# Nanobody design against an ACT domain protein from Eubacteriales

Target: MFIKQLSVFLENKRGRLVEITELIAQAGIDLRAVSLADTSDFGILRVIVDKPDEAEKVLRAAGHTVALTDVIAVGLKDDPGQFSKAIKVLAENNIQVEYMYAFTGNHQGTAYVIMKLDDLDAGIKALNQSGATILTTDDVYNM

Starting nanobody, numbered sequentially along the chain: EVQLVESGGGVVQPGGSLRLSCVASRIGYRLRVIAWYRQTPGNQRDWLATIGEEGRTGYADSVKGRFTVSRDNAKNTVYLQMNSLRPEDTALYYCRDLLKGYWGQGTLVTVSS

In silico complex, binder last:
């Protein structure tokens, strides 16, 4: 099951990150995870929030280039090798991880990771068969 | 589901030029933020250029000055103009929707004498 990531294109990065985070905070929307993928000329800000549709509307109304992107949230036990096991399972099934980033905060011995895969449906099946936990939308939005 | 479609690849001599095109498979799907990548065998896809909704562009150092990304909003098409091509530019070229993460299937460019 897919969760909605905010994807924000930052053509001029000066001051944009502050503006975006303040808009989200002023709307009363909680951050779950954040990542900035950057090049020399621009960036893609990726954010998981508790109210993705509302956040998209807020950012769009302020003139930001934003969309909602389907990703998955994967729970991994905090045991040695669990992360590499999950990556190996995806690789064995010819599923490429396009990017990943961690949730903010501490989750009681479980690491939560956002993943964008080239095939989300196949990735979910492969990870479930390996015993990894795929978070529901309720899990992510109601934390 | 939206798939991006690249075209314009082919065989060209060193020093030559090609123009690649990127369109969406679904009528009515607007191209917003599009990037071009290329891939050689055994390697990951390398970012080349990006064009934003308002037409601002950015380029990797390896292609700056030789490649130009542009868009024609009336045709809902993004282009990659490749000039002064070198054998090292031989690769499979992809366009990508950077916001939604959609990829095309790629178009092959071969630069050889």
């Amino acid at each position: 099951m897919f969760i909605k990531q905010l994807s924000v294109f930052l053509e001029n990065k000066r001051g944009r990150l502050v503006e975006i985070t303040e808009l989200i905070a002023q709307a009363g929307i909680d951050l779950r995870a954040v990542s900035l993928a950057d090049t020399s000329d621009f960036g893609i800000l990726r954010v998981i929030v508790d109210k993705p549709d509302e956040a998209e509307k807020v950012l769009r109304a302020a003139g930001h280039t934003v969309a909602l992107t389907d990703v998955i949230a994967v729970g991994l036990k905090d045991d040695p090798g669990q992360f590499s096991k999950a990556i190996k399972v995806l690789a064995e099934n010819n599923i490429q991880v396009e990017y990943m980033y961690a949730f903010t905060g501490n989750h009681q011995g479980t690491a939560y990771v956002i993943m964008k895969l080239d095939d989300l449906d196949a990735g979910i099946k492969a990870l479930n068969q390996s015993g990894a936990t795929i978070l529901t939308t309720d899990d992510v939005y109601n934390m | 589901e939206v798939q991006l479609v690249e075209s314009g690849g082919g065989v060209v001599q060193p020093g030559g030029s090609l123009r690649l095109s990127c369109v969406a498979s679904r009528i009515g799907y607007r191209l917003r933020v599009i990037a071009w990548y290329r891939q050689t065998p055994g390697n990951q896809r390398d970012w080349l250029a990006t064009i934003g909704e308002e037409g601002r562009t950015g380029y990797a150092d390896s292609v700056k000055g030789r490649f130009t990304v542009s868009r024609d909003n009336a045709k809902n098409t993004v282009y990659l103009q490749m000039n002064s091509l070198r054998p090292e530019d031989t690769a499979l070229y992809y366009c990508r929707d950077l916001l939604k993460g959609y990829w095309g299937q790629g178009t092959l460019v071969t630069v050889s004498s």

All structures here are computer models, and every effect on binding is predicted from them rather than measured.

## CDR2 and the target's loops

The first variant is G58D, at a CDR2 glycine that only grazes the target's D41 and F42. It scores far below the starting design, with no reliable binding pose. A carboxylate beside the acidic D41 is probably repelled.

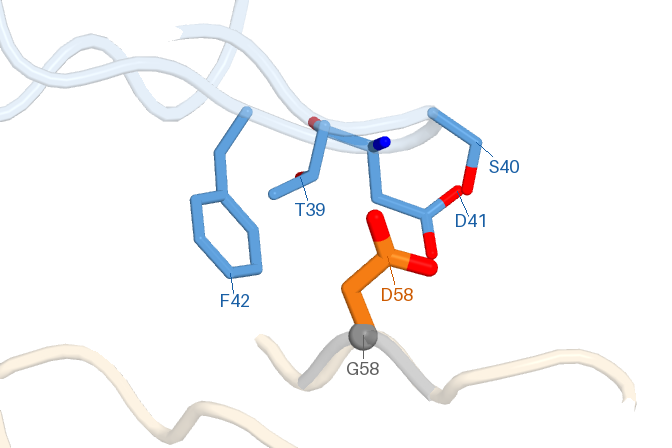
G58D overlaid on the starting pose near target T39 to F42, with the old side chain gray, the new one orange and target residues blue. The close-ups each come from a single predicted structure, whose polar contacts are dashed; the discussion ignores those that don't recur across predictions.

In R32Q/G58L/Y59H, the original R32 hydrogen-bonds to the target's V66 backbone, while G58 and Y59 lie loosely near D41. The score is essentially unchanged, so the start remains the working design. Q32 keeps the hydrogen bond and L58 rests against D41 and F42, suggesting that position 58 tolerates bulk better than negative charge.

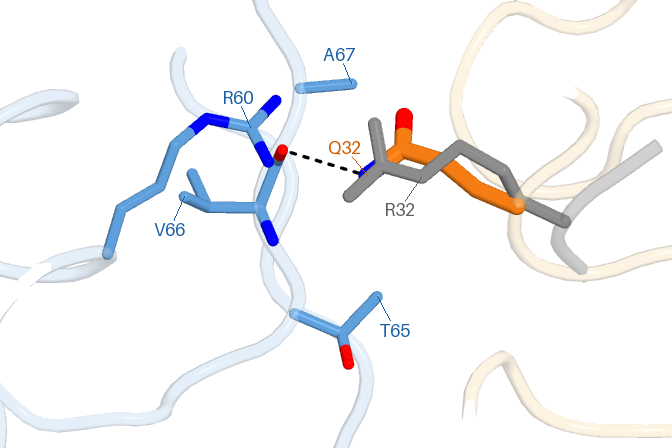
R32Q beside target R60, T65, V66 and A67.

G52A/R56G/Y59W replaces a glycine near the target's F9, an arginine salt-bridged to its E11, and the peripheral Y59. The modelled interface deteriorates. A52 meets F9 and the W59 backbone hydrogen-bonds to D41, but G56 makes no lasting contact. Leaving E11 uncovered may outweigh those gains, though the replacements cannot be separated.

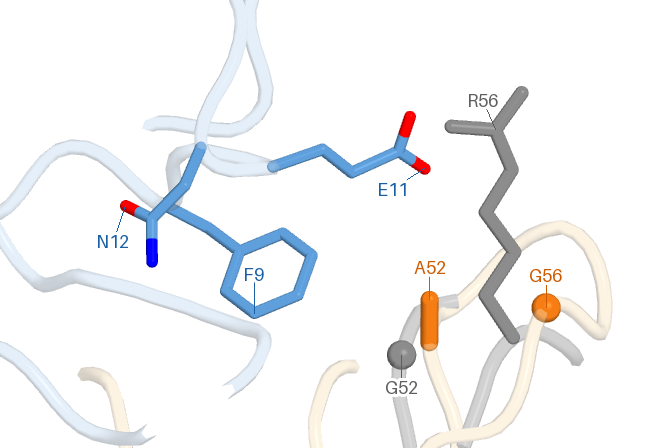
R56G and G52A with target F9, E11 and N12.

## CDR3 and the target's strands

L98M alters a leucine that brushes the target's F42 and I44. It scores level with the working design and is not kept. M98 only skims I44, so this exchange of hydrophobic side chains appears to add little.

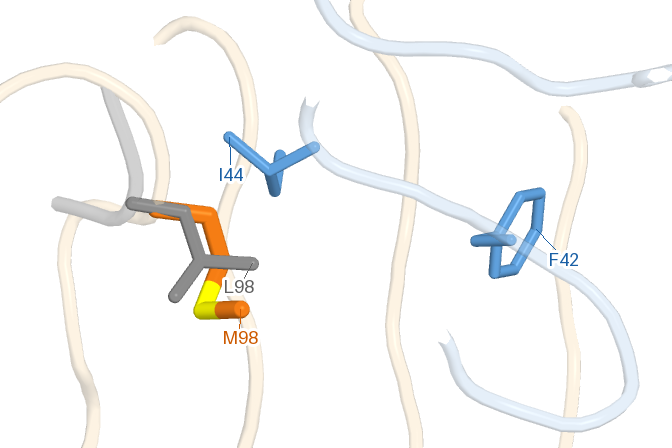
L98M next to target F42 and I44.

K100E reverses the charge of a lysine that hydrogen-bonds to the target's L68 backbone. The variant falls far below the working design, and the model cannot place it with confidence. A carboxylate is probably unwelcome near the backbone oxygen that accepted the lysine's bond.

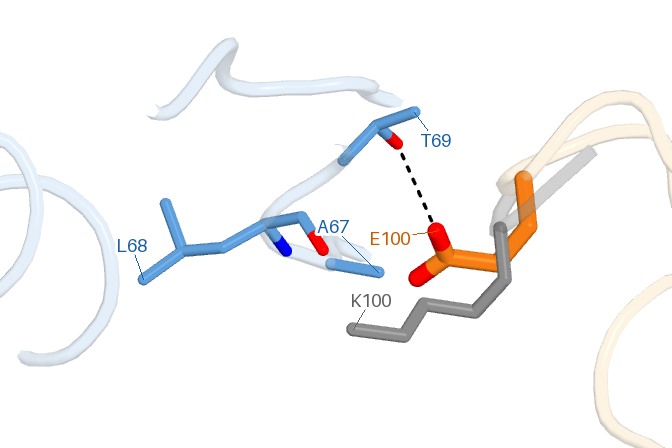
K100E alongside target A67, L68 and T69.

R30K/I34P/K100E combines that replacement with two at CDR1 residues that have no consistent target contact. Again the score drops sharply, and no dependable pose emerges. K100E does this alone, so little can be learned about the other two.

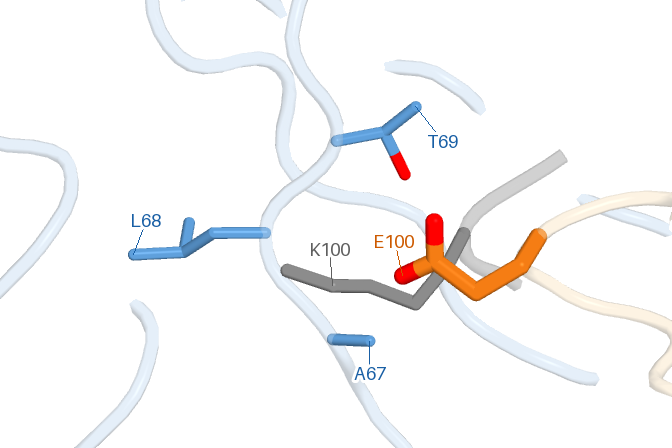
K100E in the triple variant, with target A67, L68 and T69.

G52L/L98V/K100R changes the glycine near the target's F9, the leucine near F42 and the lysine bonded to L68. It scores far lower, with its placement uncertain. Leucine may be too large for position 52, but there are no reliable contacts to confirm this.

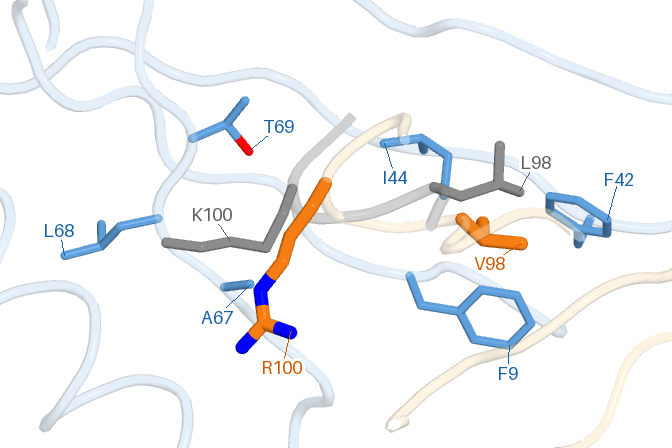
K100R and L98V among target F9, F42, I44 and A67 to T69.

V33A/G52A/K100M trims a valine lying against the target's F9, adds a methyl group nearby and removes the charge at position 100. The modelled interface improves, and this becomes the working design. Both alanines touch F9, M100 lies against T69, and the binder's E53 gains a salt bridge to the target's R60. The side-chain hydrogen bonds from positions 32 and 100 disappear, as does a salt bridge between binder R96 and target E98. A closer nonpolar fit plausibly compensates, although no single replacement can be credited.

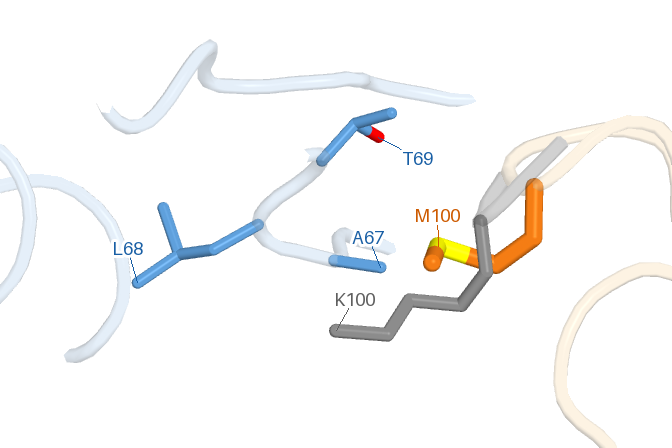
K100M beside target A67, L68 and T69.

A33F/L98Y/L99H puts rings at three positions that all touch the target's F9. Among them, L99 also contacts S7, V8, I44 and T65 to A67, and its backbone hydrogen-bonds to T69. The result is far below the working design, without a trustworthy pose. Three larger side chains probably overcrowd this patch.

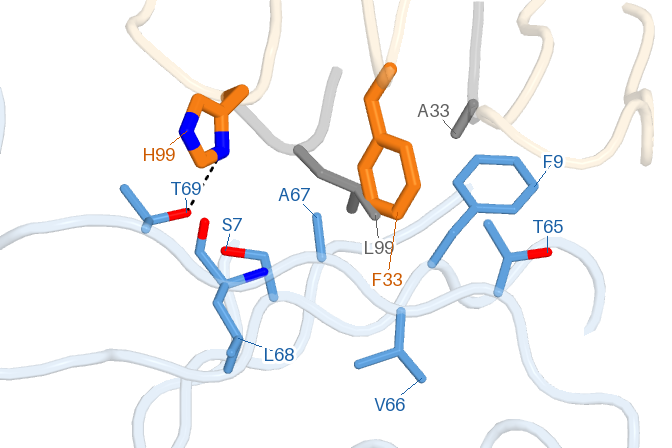
L99H and A33F with target S7, F9 and T65 to T69.

## The F9 patch and its polar rim

E53I removes the glutamate that pairs with the target's R60 and contacts T65. This variant scores below the working design. I53 still leans on T65 but loses the salt bridge and a backbone hydrogen bond, so a branched hydrophobic residue may suit this polar edge poorly.

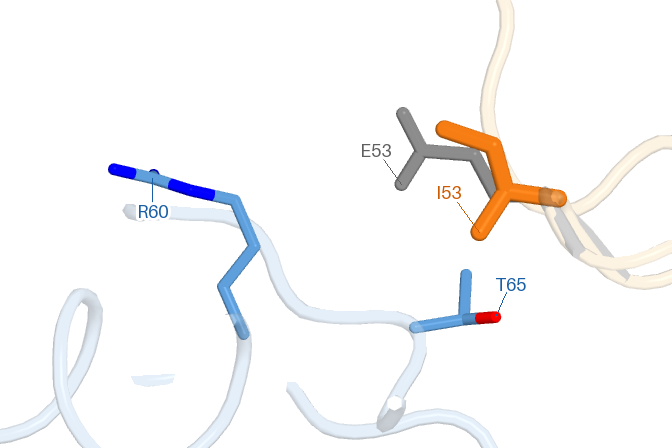
E53I near target R60 and T65.

In I34M/T50V/E54G, the original I34 makes no stable target contact and T50 lies on the target's F9 and F42. The binder's E54 hydrogen-bonds to T65 but sits near the like-charged E11. The variant scores above the working design and replaces it. V50 keeps both aromatic contacts, while M34 and G54 stay clear of the target. Removing a hydroxyl beside two rings and an acid near E11 could each help. E53 loses its salt bridge here, which suggests that the pairing is dispensable.

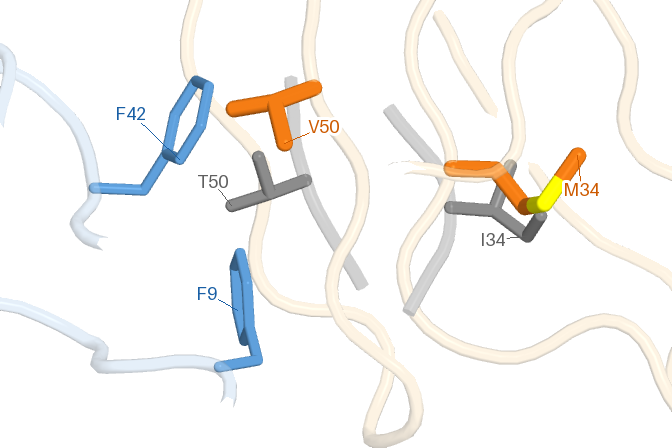
T50V and I34M with target F9 and F42.

A33I/E53L/R56E alters the alanine on the target's F9, the glutamate hydrogen-bonded to T65 and the arginine paired with E11. The modelled interface deteriorates badly, leaving no credible pose. Repulsion between the new glutamate and E11 is a likely contributor, possibly alongside crowding at position 33.

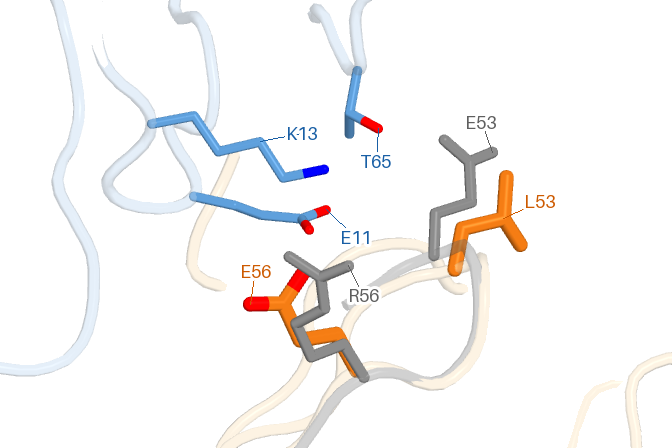
R56E and E53L overlaid on the working design's pose, near target E11, K13 and T65.

R56F alone replaces that same arginine, the partner of the target's E11. It scores higher and becomes the working design. F56 lies against both F9 and E11, while the binder's R32 and E53 lose their hydrogen bonds to the target. The ring probably extends the nonpolar cluster around F9, which seems worth more than an exposed salt bridge.

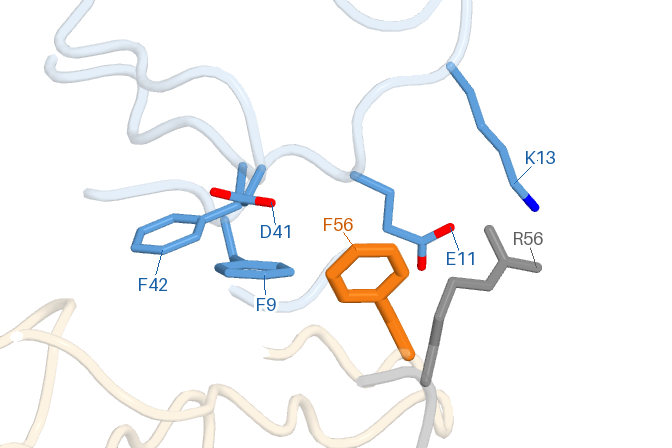
R56F among target F9, E11, K13, D41 and F42.

R32A/A33M/L98I changes an arginine now close to the target's positive R60, together with two residues touching F9. The score falls far below the working design's. M33 reaches F9 and F42, but I98 shifts to F42 and I44, and the binder's V50 and L99 also lose F9. The longer residue at 33 may be displacing its neighbours, though the branching at 98 could contribute.

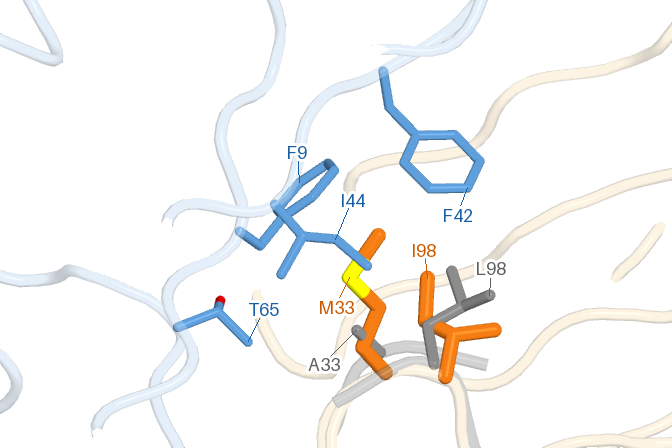
L98I and A33M with target F9, F42, I44 and T65.

## CDR loops along the target's T65 to T69 segment

L99I swaps in an isomer for the leucine that touches the target's S7, F9 and T65 to A67 and makes a backbone hydrogen bond to T69. The modelled interface deteriorates sharply. I99 reaches only S7 and V8, the hydrogen bond is gone, and the binder's M100 comes away from L68. Branching next to the backbone probably stops the loop from seating, so shape seems to matter as well as hydrophobicity.

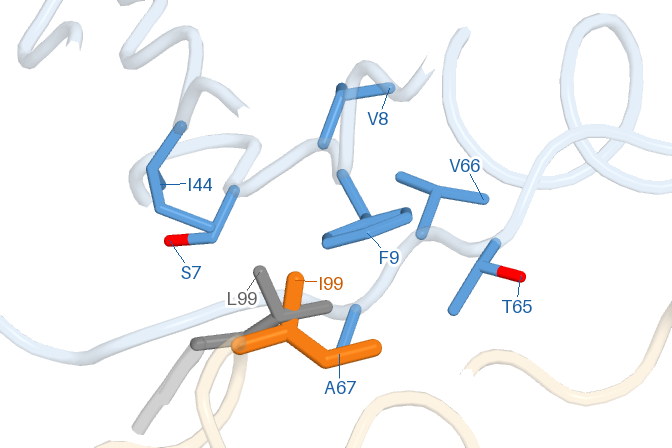
L99I among target S7 to F9, I44 and T65 to A67.

R32K keeps the positive charge that sits near the target's R60. The score barely moves, and the working design stays. K32 gains a salt bridge to the target's E56 and a hydrogen bond to the V66 backbone. Lingering repulsion from R60, which the binder's R30 now also approaches, may cancel the benefit.

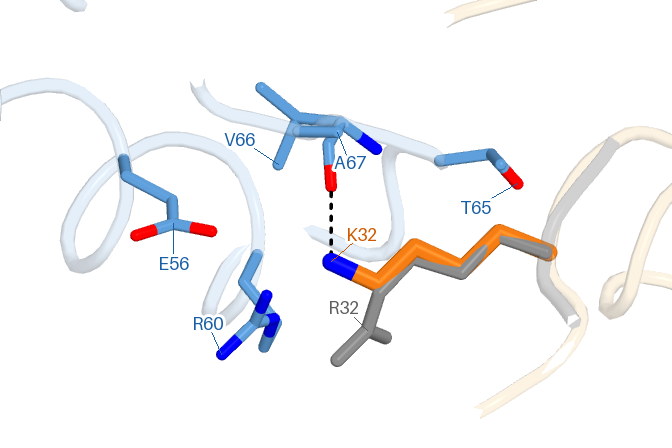
R32K with target E56, R60 and T65 to A67.

E53N/G54L/F56Y replaces two residues that only graze the target's T65 and adds a hydroxyl to the ring on F9 and E11. It scores below the working design. N53 hydrogen-bonds to T65, L54 touches G63, and Y56 keeps the ring's contacts while bonding to the D41 backbone. These added contacts do not account for the decline.

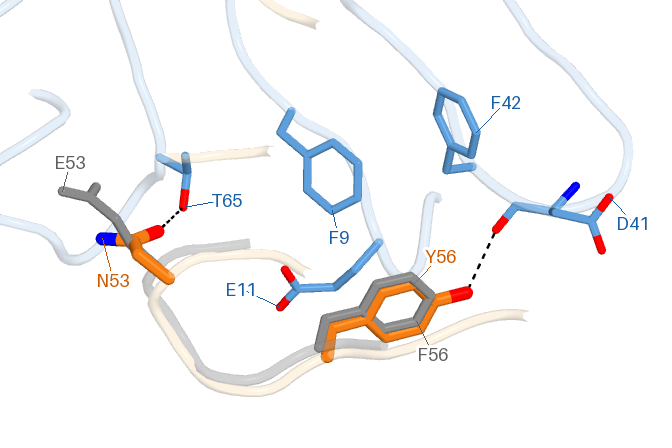
F56Y and E53N with target F9, E11, D41, F42 and T65.

## The resulting interface

The best design carries V33A/I34M/T50V/G52A/E54G/R56F/K100M. It scores far above the start, with a confidently predicted interface.

Final nanobody: EVQLVESGGGVVQPGGSLRLSCVASRIGYRLRAMAWYRQTPGNQRDWLAVIAEGGFTGYADSVKGRFTVSRDNAKNTVYLQMNSLRPEDTALYYCRDLLMGYWGQGTLVTVSS

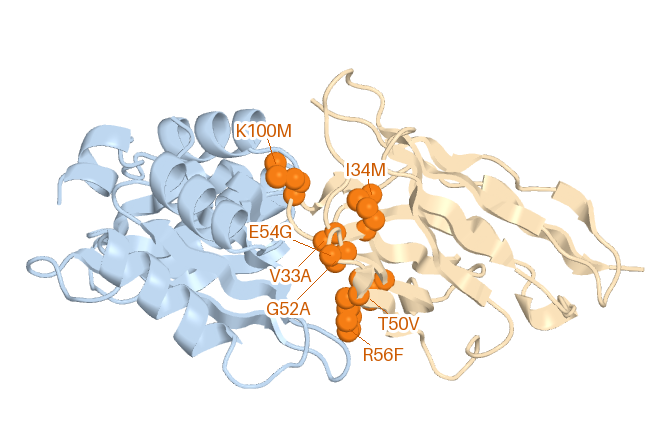
The final complex, with the target pale blue, the binder pale orange and side chains that differ from the start as orange spheres.

The predictions favor a closely fitted nonpolar surface around the target's F9 and F42. Binder A33, V50, A52, F56, L98 and L99 surround F9, while W47, V50 and L98 cover F42. Position 56 does best with phenylalanine, and position 99 with leucine, which spans the target's strands and holds a backbone hydrogen bond to T69. Beside it, methionine at 100 lies along L68 and T69. Small residues appear to suit 33 and 52, although larger ones were tried only in combination.

The models disfavor acidic residues at 58 and 100, probably also at 56, as well as isoleucine at 53 or 99 and crowding around F9. Extra hydrogen bonds and salt bridges at the rim bring no consistent predicted gain, and are less promising than a good nonpolar fit at the centre.